How does a nanobody grip a surface that mixes grease with negative charge? On this target, a PIN domain-containing protein from Bacteroidota, the site combines a helical stretch of hydrophobic residues and glutamates with neighboring beta strands. A binder has to cover the nonpolar side chains while leaving the acids and backbone groups with water or new hydrogen-bond partners.

The target sequence: MKIDFIADTNFLIYVHEGNELIAPFLEYNFGISFISEVELLGFKNISKSQESKLKELIKDCFLIEWNSKIKEKTIDLRKRYSIKLPDAIIAATSLVYGLPLVTADKGFSKIEELDLILFEI

The starting nanobody: QLQLVESGGGLVQAGGSLRLSCTASGSTGPMGWFRQGPGKEREFVAVINSSGDRTYYVDSVKGRFTISRDNAKNTLYLQMNSLKSEDTAVYYCAALLIALNILRAYWGKGTRVTVSS

In silico complex, binder last:
């Protein structure tokens, strides 16, 4: 099974909360960075119900762990662009895997080498 | 610009059946049906992938509603059987399409379904 896209954390939040975005998961296979798992499950005061639902969503994705190639790319991006560390890790994951990044955050467009697919809500 | 046009709504007695159609002006990715009842938020009903072989339904309609598509006609269907008064709503067709590096949802104007007791 091939990964079609890398998704950012906010895409997963929209899918979790909106139900109307469940259709992409019937069509496409998504990869996510480990940092998205940290952001989703590391939420202060997360309820057991929220955690269970988010874990199921994460299981439907291909989880991509930290490695040296992603680290080196993250460092490079942080030197060249003004981006927050989680976003830099997500962008680096997209670049290392050579897969488009699906996001609603137009701020990623400043990273010239990224292949972006913007979604509109 | 993709256009979606729903049809097939109307007045039906409880226990009856209706078939909704939605014709797209071109090819799409996954499609779905959503509905909004009086005084309620819009809710998911059913979705189908682009090839038509994977479907997913909200629990309240499972076994009563069937989503399908005919890609040769760019048409989405919802067969609604064993209708209940709580199925009364405006039903909206939706489609996802990636074009020019944008993943966008397109929505029809809706078709009204009224289920009388």
């Amino acid at each position: 099974m091939k990964i079609d896209f890398i998704a950012d954390t906010n895409f997963l939040i929209y899918v979790h909360e909106g139900n109307e975005l469940i259709a992409p998961f019937l069509e496409y296979n998504f990869g996510i960075s480990f940092i998205s798992e940290v952001e989703l499950l590391g939420f202060k005061n997360i309820s057991k119900s929220q955690e269970s639902k988010l874990k199921e969503l994460i299981k439907d994705c291909f989880l991509i762990e930290w490695n040296s190639k992603i680290k080196e790319k993250t460092i490079d991006l942080r030197k060249r662009y003004s981006i927050k560390l989680p976003d830099a890790i997500i962008a680096a994951t997209s670049l290392v895997y050579g897969l488009p990044l699906v996001t609603a955050d137009k701020g990623f467009s400043k990273i010239e080498e990224l292949d972006l697919i913007l979604f509109e809500i | 610009q993709l256009q979606l046009v729903e049809s097939g709504g109307g007045l039906v007695q409880a226990g009856g059946s209706l078939r909704l159609s939605c014709t797209a002006s071109g090819s799409t990715g996954p499609m779905g049906w959503f509905r909004q009842g009086p005084g309620k938020e819009r809710e998911f009903v059913a979705v189908i992938n682009s090839s038509g072989d994977r479907t997913y339904y909200v629990d309240s309609v499972k076994g009563r509603f069937t989503i399908s598509r005919d890609n040769a006609k760019n048409t989405l269907y919802l067969q609604m059987n064993s209708l209940k008064s709580e199925d009364t709503a405006v039903y909206y067709c939706a489609a996802l399409l990636i074009a020019l590096n944008i993943l966008r949802a397109y929505w029809g104007k809706g078709t009204r379904v009224t289920v009388s007791s």

Every structure here is computed, and every effect on binding reflects a prediction model's assessment of the interface rather than a measurement. Numbering runs sequentially along each chain, with no antibody scheme. Each mutant is built from the best nanobody so far, the incumbent, and compared with it.

## S50Y and R54P

Nanobody S50 hydrogen-bonds to target E27 through both backbone and side chain, while R54 rests on target L26 and bonds to its backbone. What happens with tyrosine and proline in their places?

The mutant ranks far lower, and the model cannot place it with confidence. Tyrosine may be too large and proline cannot donate a hydrogen bond, but their effects cannot be separated.

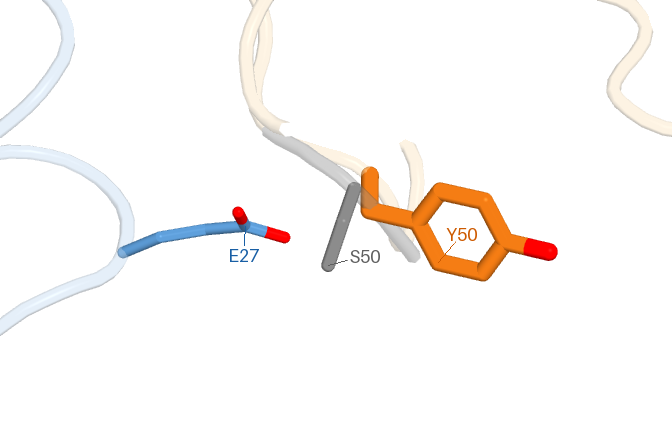
S50Y beside target E27, with the old side chain in gray, the new one in orange and the target in blue. Only one of the repeated predictions is pictured each time, with dashes for its possible hydrogen bonds; the discussion ignores those that don't recur across predictions.

## I48F

Nanobody I48 only grazes target L26. How does a larger, aromatic side chain fare?

It is expected to hurt. F48 makes no steady contact with the target, so the interface explains little; the ring may instead disturb the nanobody's own packing.

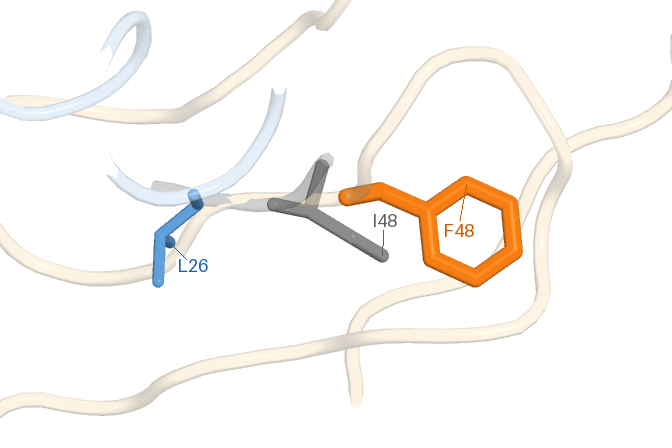
I48F, shown with target L26.

## A105V

Nanobody A105 has no consistent contact with the target. What do valine's two extra carbons do?

This mutant ranks higher and becomes the incumbent. V105 brushes target E20 and L21, which suggests that it fills a little spare room beside the helix.

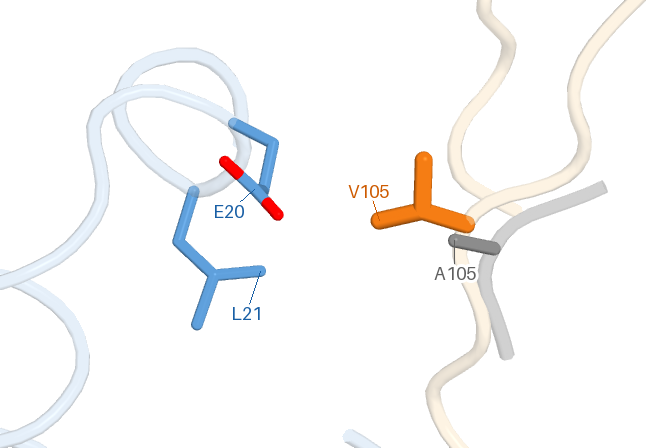
A105V near target E20 and L21.

## R54W

Nanobody R54 both lies against target L26 and hydrogen-bonds to its backbone. What if tryptophan takes its place?

The swap is predicted to be very damaging. W54 still packs against L26, but the hydrogen bond is gone. Nanobody N49 also loses L26, although L96 gains target Y28. Arginine's long, flexible reach to the backbone probably matters more than added hydrophobic surface.

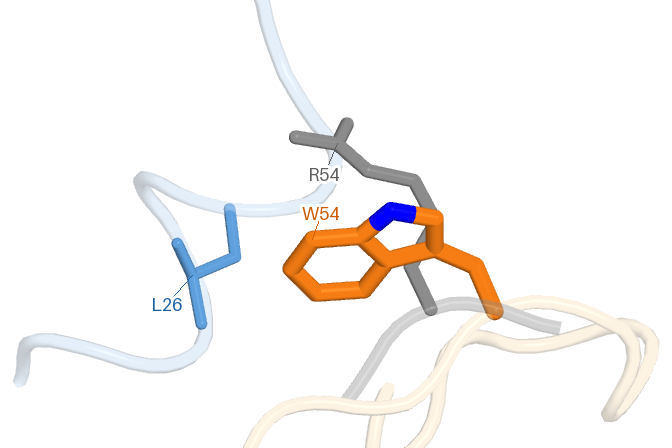
R54W next to target L26.

## N101R

Nanobody N101 pairs with target L118 through a backbone-to-backbone hydrogen bond. Does arginine change the picture?

The ranking hardly moves, so the incumbent stays. R101 keeps that bond, adds another to the backbone of target L116 and forms a salt bridge with target D115. These gains may only repay the cost of shedding water and immobilizing a long side chain.

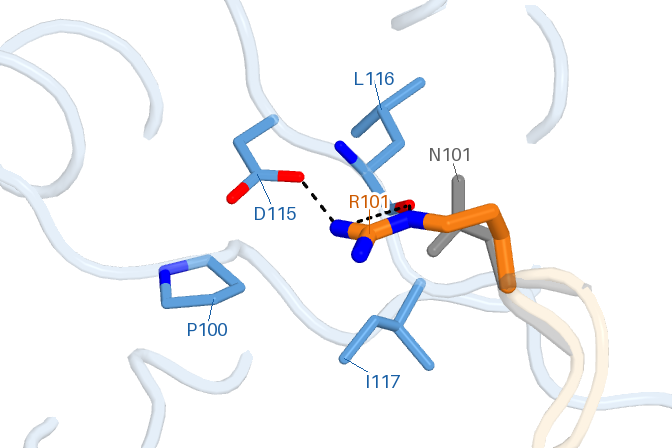
N101R with target P100, D115, L116 and I117.

## I102Y

Nanobody I102 leans on target E120. How does tyrosine compare?

It is predicted to be tolerated, with no real gain, and is not kept. Y102 lies against target L118 instead, and nanobody L103 loses its backbone bond to E120. The exchange appears roughly even.

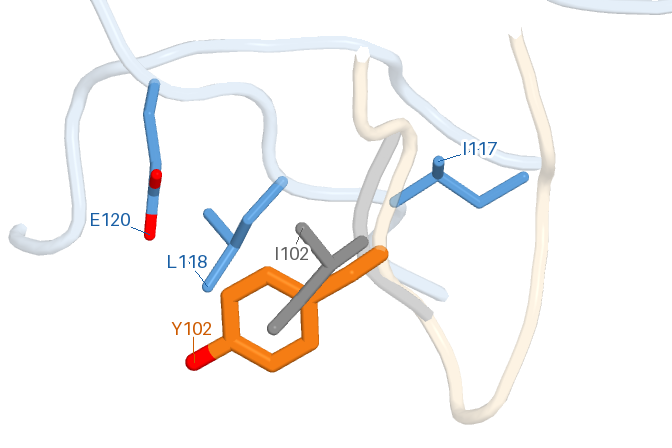
I102Y among target I117, L118 and E120.

## L96A and N101R

Nanobody L96 sits on target P24, and N101 holds the backbone of target L118. What comes of shrinking the first to alanine while changing the second to arginine?

The pair ranks far better, and both mutations join A105V in the incumbent. A96 still touches P24, while R101 keeps the backbone bond and bridges to target D115. Nanobody P30 and L103 now reach P24 too, and F44 meets target G18, though I102 and L103 let go of target E120.

Since N101R did little alone, a plausible reading is that leucine was propping the surfaces apart and alanine lets them close around P24.

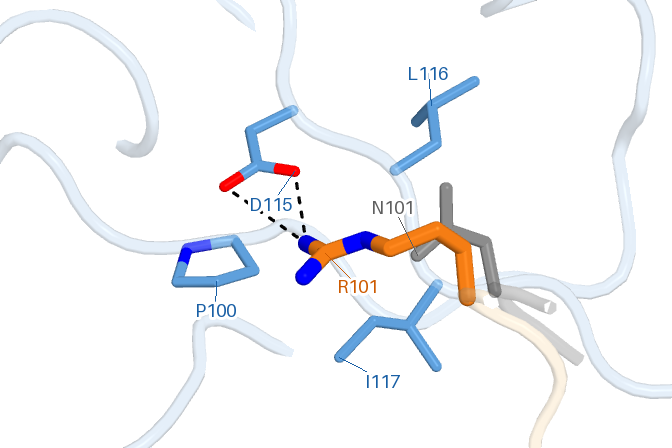
The N101R half of the pair, with target P100, D115, L116 and I117.

## V47I and R54W

Nanobody V47 nestles against target I22, A23 and L26, and R54 bonds to the L26 backbone. What is the effect of isoleucine and tryptophan together?

They rank far worse. The pose shifts, leaving I47 on target P24 and W54 just skimming target E27. The E120 contacts on the target return, but nanobody P30 loses A23 and P24, and F44 loses target G18. R54W was already costly alone, so the share due to V47I is unknown.

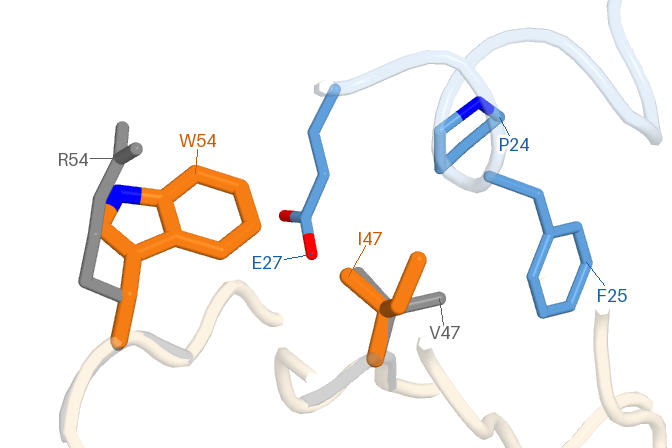
V47I and R54W with target P24, F25 and E27, the old binder overlaid on the new pose.

## N49F and S50K

Nanobody N49 touches target L26, and S50 hydrogen-bonds to target E27. How do a phenylalanine and a positively charged lysine fare beside that acid?

They are expected to hurt badly. In a shifted pose, F49 lies on E27 and K50 finds no lasting partner. Nanobody P30, F34 and F44 lose target P24, N19 and G18, respectively. An opposite charge seems no substitute for a well-placed hydroxyl, though the new ring could also be responsible.

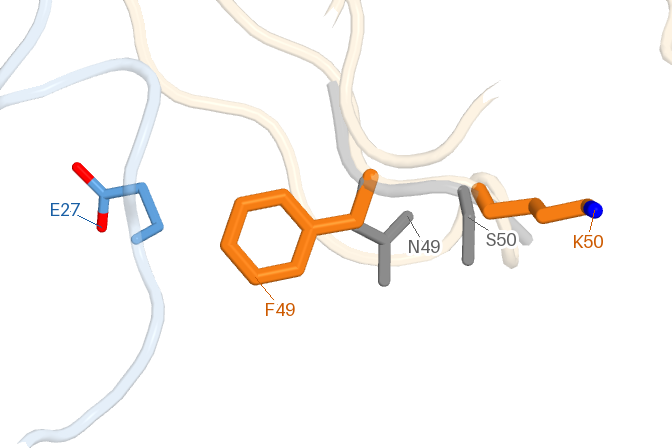
N49F and S50K near target E27, with the old binder superimposed on the new pose.

## R101N

Nanobody R101 has a salt bridge to target D115 and a backbone bond to target L118. What happens on returning to asparagine?

The mutant ranks about level, and the incumbent keeps R101. N101 gives up the salt bridge but retains the backbone bond. The bridge therefore looks dispensable, which points to L96A as the source of the earlier large gain.

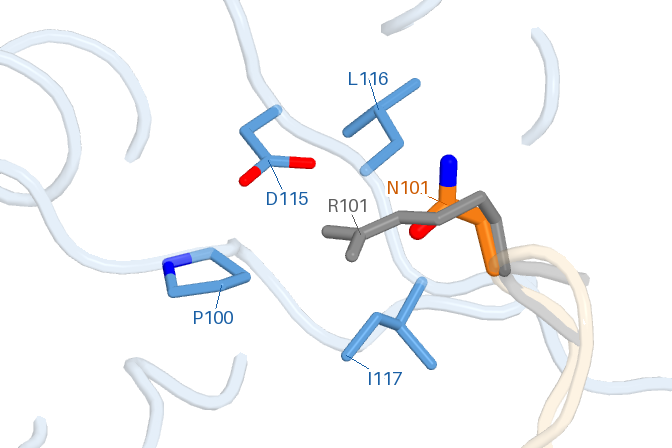
R101N alongside target P100, D115, L116 and I117.

## I102Y in a new setting

In the current incumbent, I102 only skims target I117 and L118. Does tyrosine behave differently here?

Again the ranking is essentially unchanged, and isoleucine stays. Y102 settles against L118, but the fuller contact brings no predicted benefit, perhaps because this side chain is peripheral to the interface.

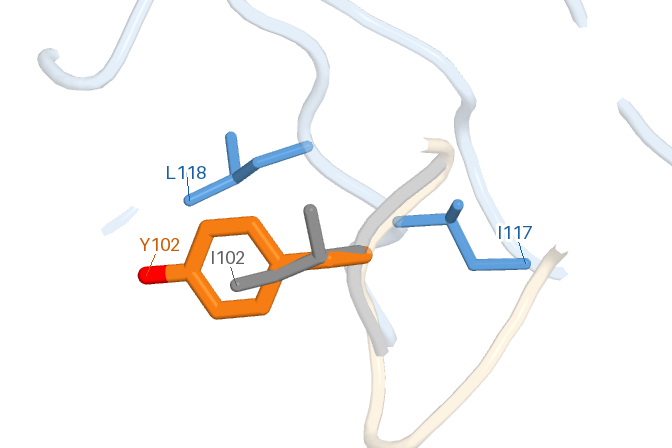
I102Y beside target I117 and L118.

## I98F and I102Y

Nanobody I98 fits against target F5, Y28 and I117, while I102 brushes target I117 and L118. What if both become aromatic?

The mutant ranks lower. F98 keeps the same partners and Y102 rests on L118, but nanobody P30 loses target P24. Because I102Y alone made no difference, I98F is the likely cause: its ring may hold the surfaces a little apart.

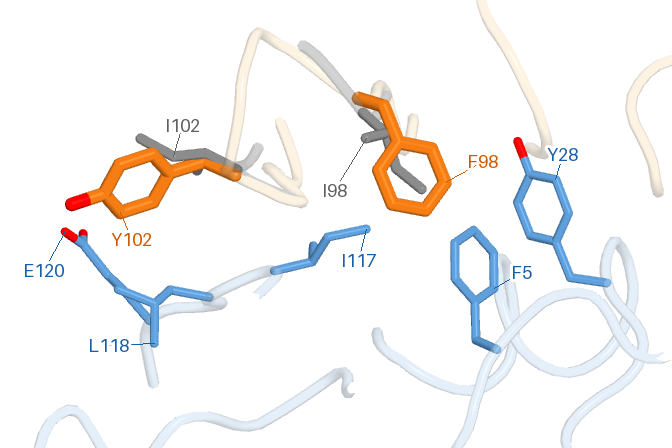
I98F and I102Y with target F5, Y28, I117, L118 and E120.

## N49Y and R54V

Nanobody N49 and R54 both touch target L26, and R54 also bonds to its backbone. What follows from tyrosine at 49 and valine at 54?

The combination is predicted to be highly damaging. Y49 packs against target L26 and E27 and hydrogen-bonds to both backbones, but V54 has no stable contact. The pose moves, regaining target E120 while separating nanobody F34, F44 and V47 from target N19, G18 and I22. The new bonds apparently cannot offset the losses along the helix and its preceding loop.

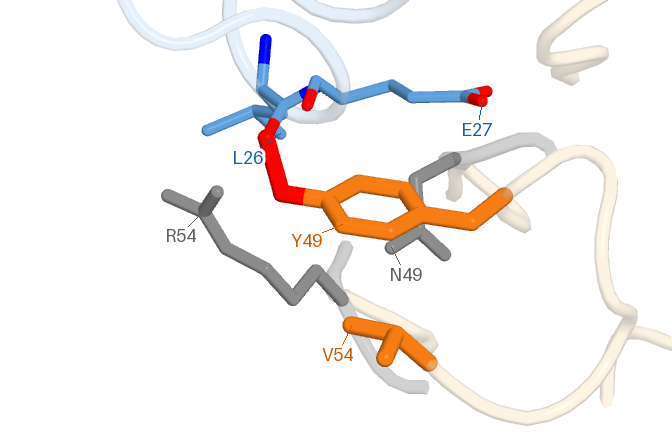
N49Y and R54V by target L26 and E27.

## I48Y and L103I

Nanobody I48 lightly touches target L26. L103 spans target P24 and F119 and pairs with the backbone of target L118. How do tyrosine at 48 and isoleucine at 103 perform?

Together they rank much worse. Y48 has no regular target partner. I103 keeps F119 and the backbone bond but trades P24 for target I117. Nanobody P30 and A96 also lose P24, and I98 loses I117. Isoleucine's different branching may undo the packing around P24, although I48F suggests that a ring at 48 carries its own cost.

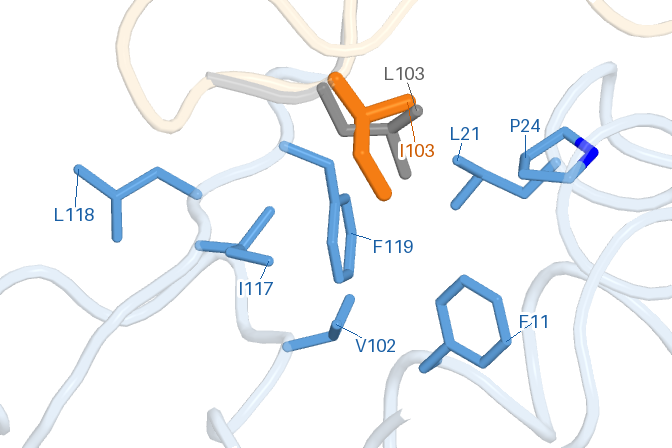
L103I amid target residues including P24, I117, L118 and F119.

## S50N

Nanobody S50 engages target E27 with both its backbone and its hydroxyl. What does another polar residue, asparagine, do there?

This modest change ranks far lower. N50 retains only the backbone bond. Nanobody P30, F44 and V47 lose target P24, G18 and I22, while the contacts with target E120 return. Serine's short hydroxyl probably sets a spacing that the longer amide cannot match.

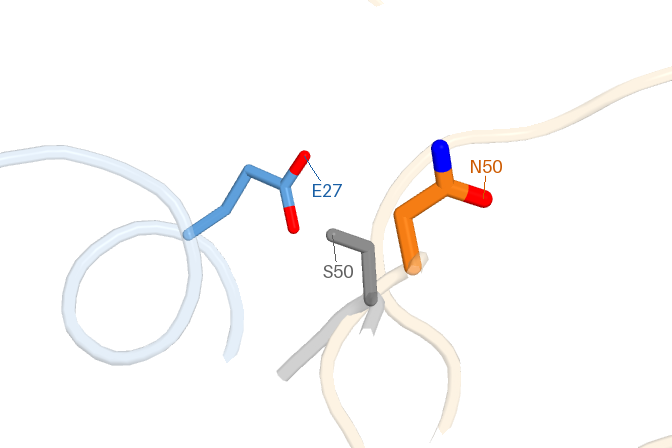
S50N next to target E27.

## I102V

Nanobody I102 makes glancing contact with target I117 and L118. Does trimming it to valine matter?

The mutation is predicted to be neutral and is not carried forward. The valine grazes the same residues, consistent with a position that asks little of its side chain.

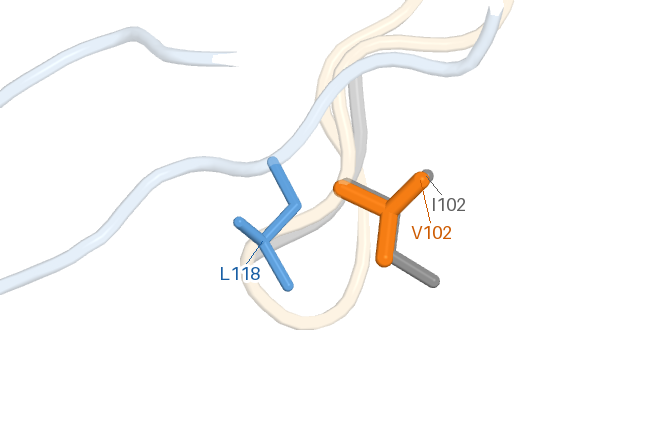
I102V near target L118.

## A96G and R101N

Nanobody A96 touches target P24 with its methyl group, and R101 bridges to target D115. What happens with glycine and asparagine?

The pair is expected to hurt a great deal. G96 loses steady contact with the target, and N101 keeps only its backbone bond to target L118. R101N alone was tolerated, which implicates glycine. Removing the methyl probably leaves a gap over P24 and may loosen the nanobody's backbone.

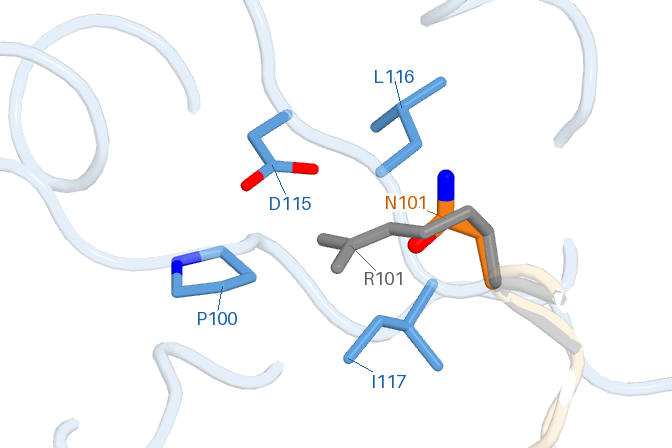
The R101N half of the pair, with target P100, D115, L116 and I117.

## P30M and R101L

Nanobody P30 lies across target A23, P24 and E27, while R101 engages target D115 and L118. How do methionine and leucine compare?

The mutant ranks far below the incumbent, with no reliable pose to inspect. Position 101 accepts both arginine and asparagine, so losing the compact, rigid proline is a reasonable suspect, but neither mutation is tested alone.

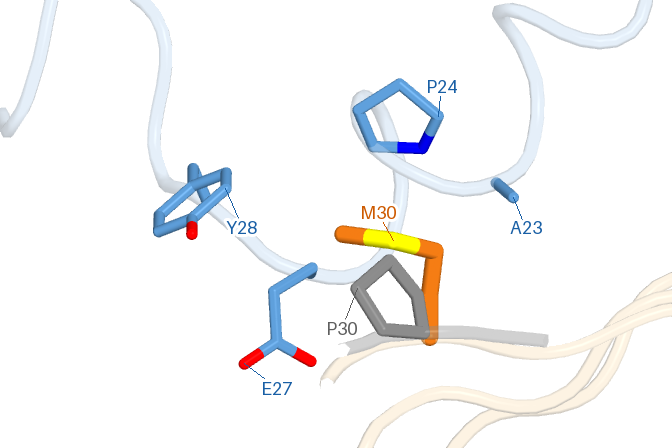
P30M with target A23, P24, E27 and Y28.

## R54P and L103D

Nanobody R54 holds target L26, and L103 covers target P24 and F119. What do proline and aspartate bring?

They are predicted to be severely damaging, and the model finds no convincing arrangement for the complex. Either could be responsible: proline removes arginine's hydrogen-bond donors, while aspartate brings a charge to a hydrophobic patch.

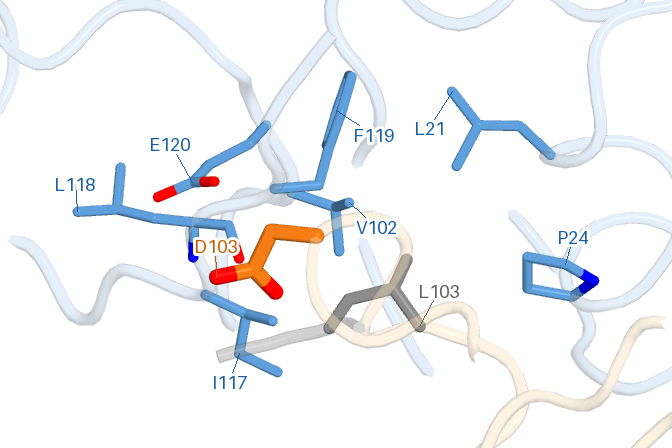
L103D overlaid on the earlier design's pose, with target residues including P24, L118, F119 and E120.

## What this target wants

The best design carries L96A, N101R and A105V. It ranks far higher than the start, and its interface is predicted with confidence.

Its sequence: QLQLVESGGGLVQAGGSLRLSCTASGSTGPMGWFRQGPGKEREFVAVINSSGDRTYYVDSVKGRFTISRDNAKNTLYLQMNSLKSEDTAVYYCAAALIALRILRVYWGKGTRVTVSS

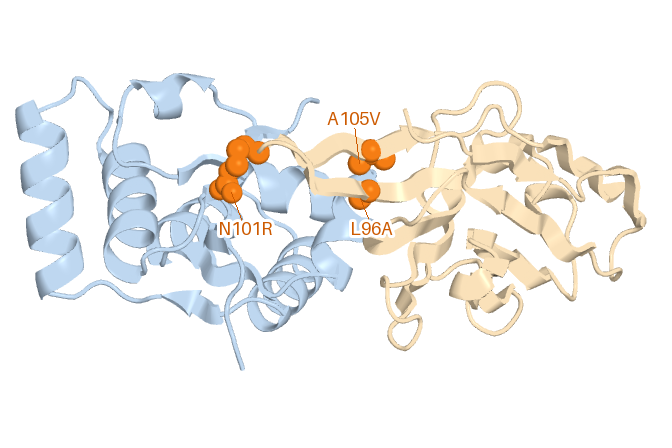
The final complex, with the target in pale blue, the nanobody in pale orange and the side chains that differ from the start as orange spheres.

The predictions favor a close fit around target P24, made by nanobody P30, A96 and L103. Size appears critical at 96, where alanine does better than either leucine or glycine. Nearby, they favor isoleucine at 98 against target F5, Y28 and I117, and valine at 105 beside target E20. Nanobody F34, F44, V47, Y56 and W107 complete the cover over the helical stretch and its preceding loop.

The favored polar anchors are a short hydroxyl at 50 for target E27 and an arginine at 54 for the backbone of target L26, with nanobody N49 packed alongside. On the target strand, L118 pairs with the backbones of nanobody positions 101 and 103. There is room for variation here: asparagine or arginine at 101, and isoleucine, valine or tyrosine at 102.

The predictions argue against aromatic bulk at 48, 54 and 98 and against a longer side chain at 50. Changes at 30, 47, 49 and 103 also call for caution, though they are seen only in pairs. An extra salt bridge or hydrogen bond is no guarantee of better predicted binding; the favored design keeps both anchors on the helix and packs snugly around target P24.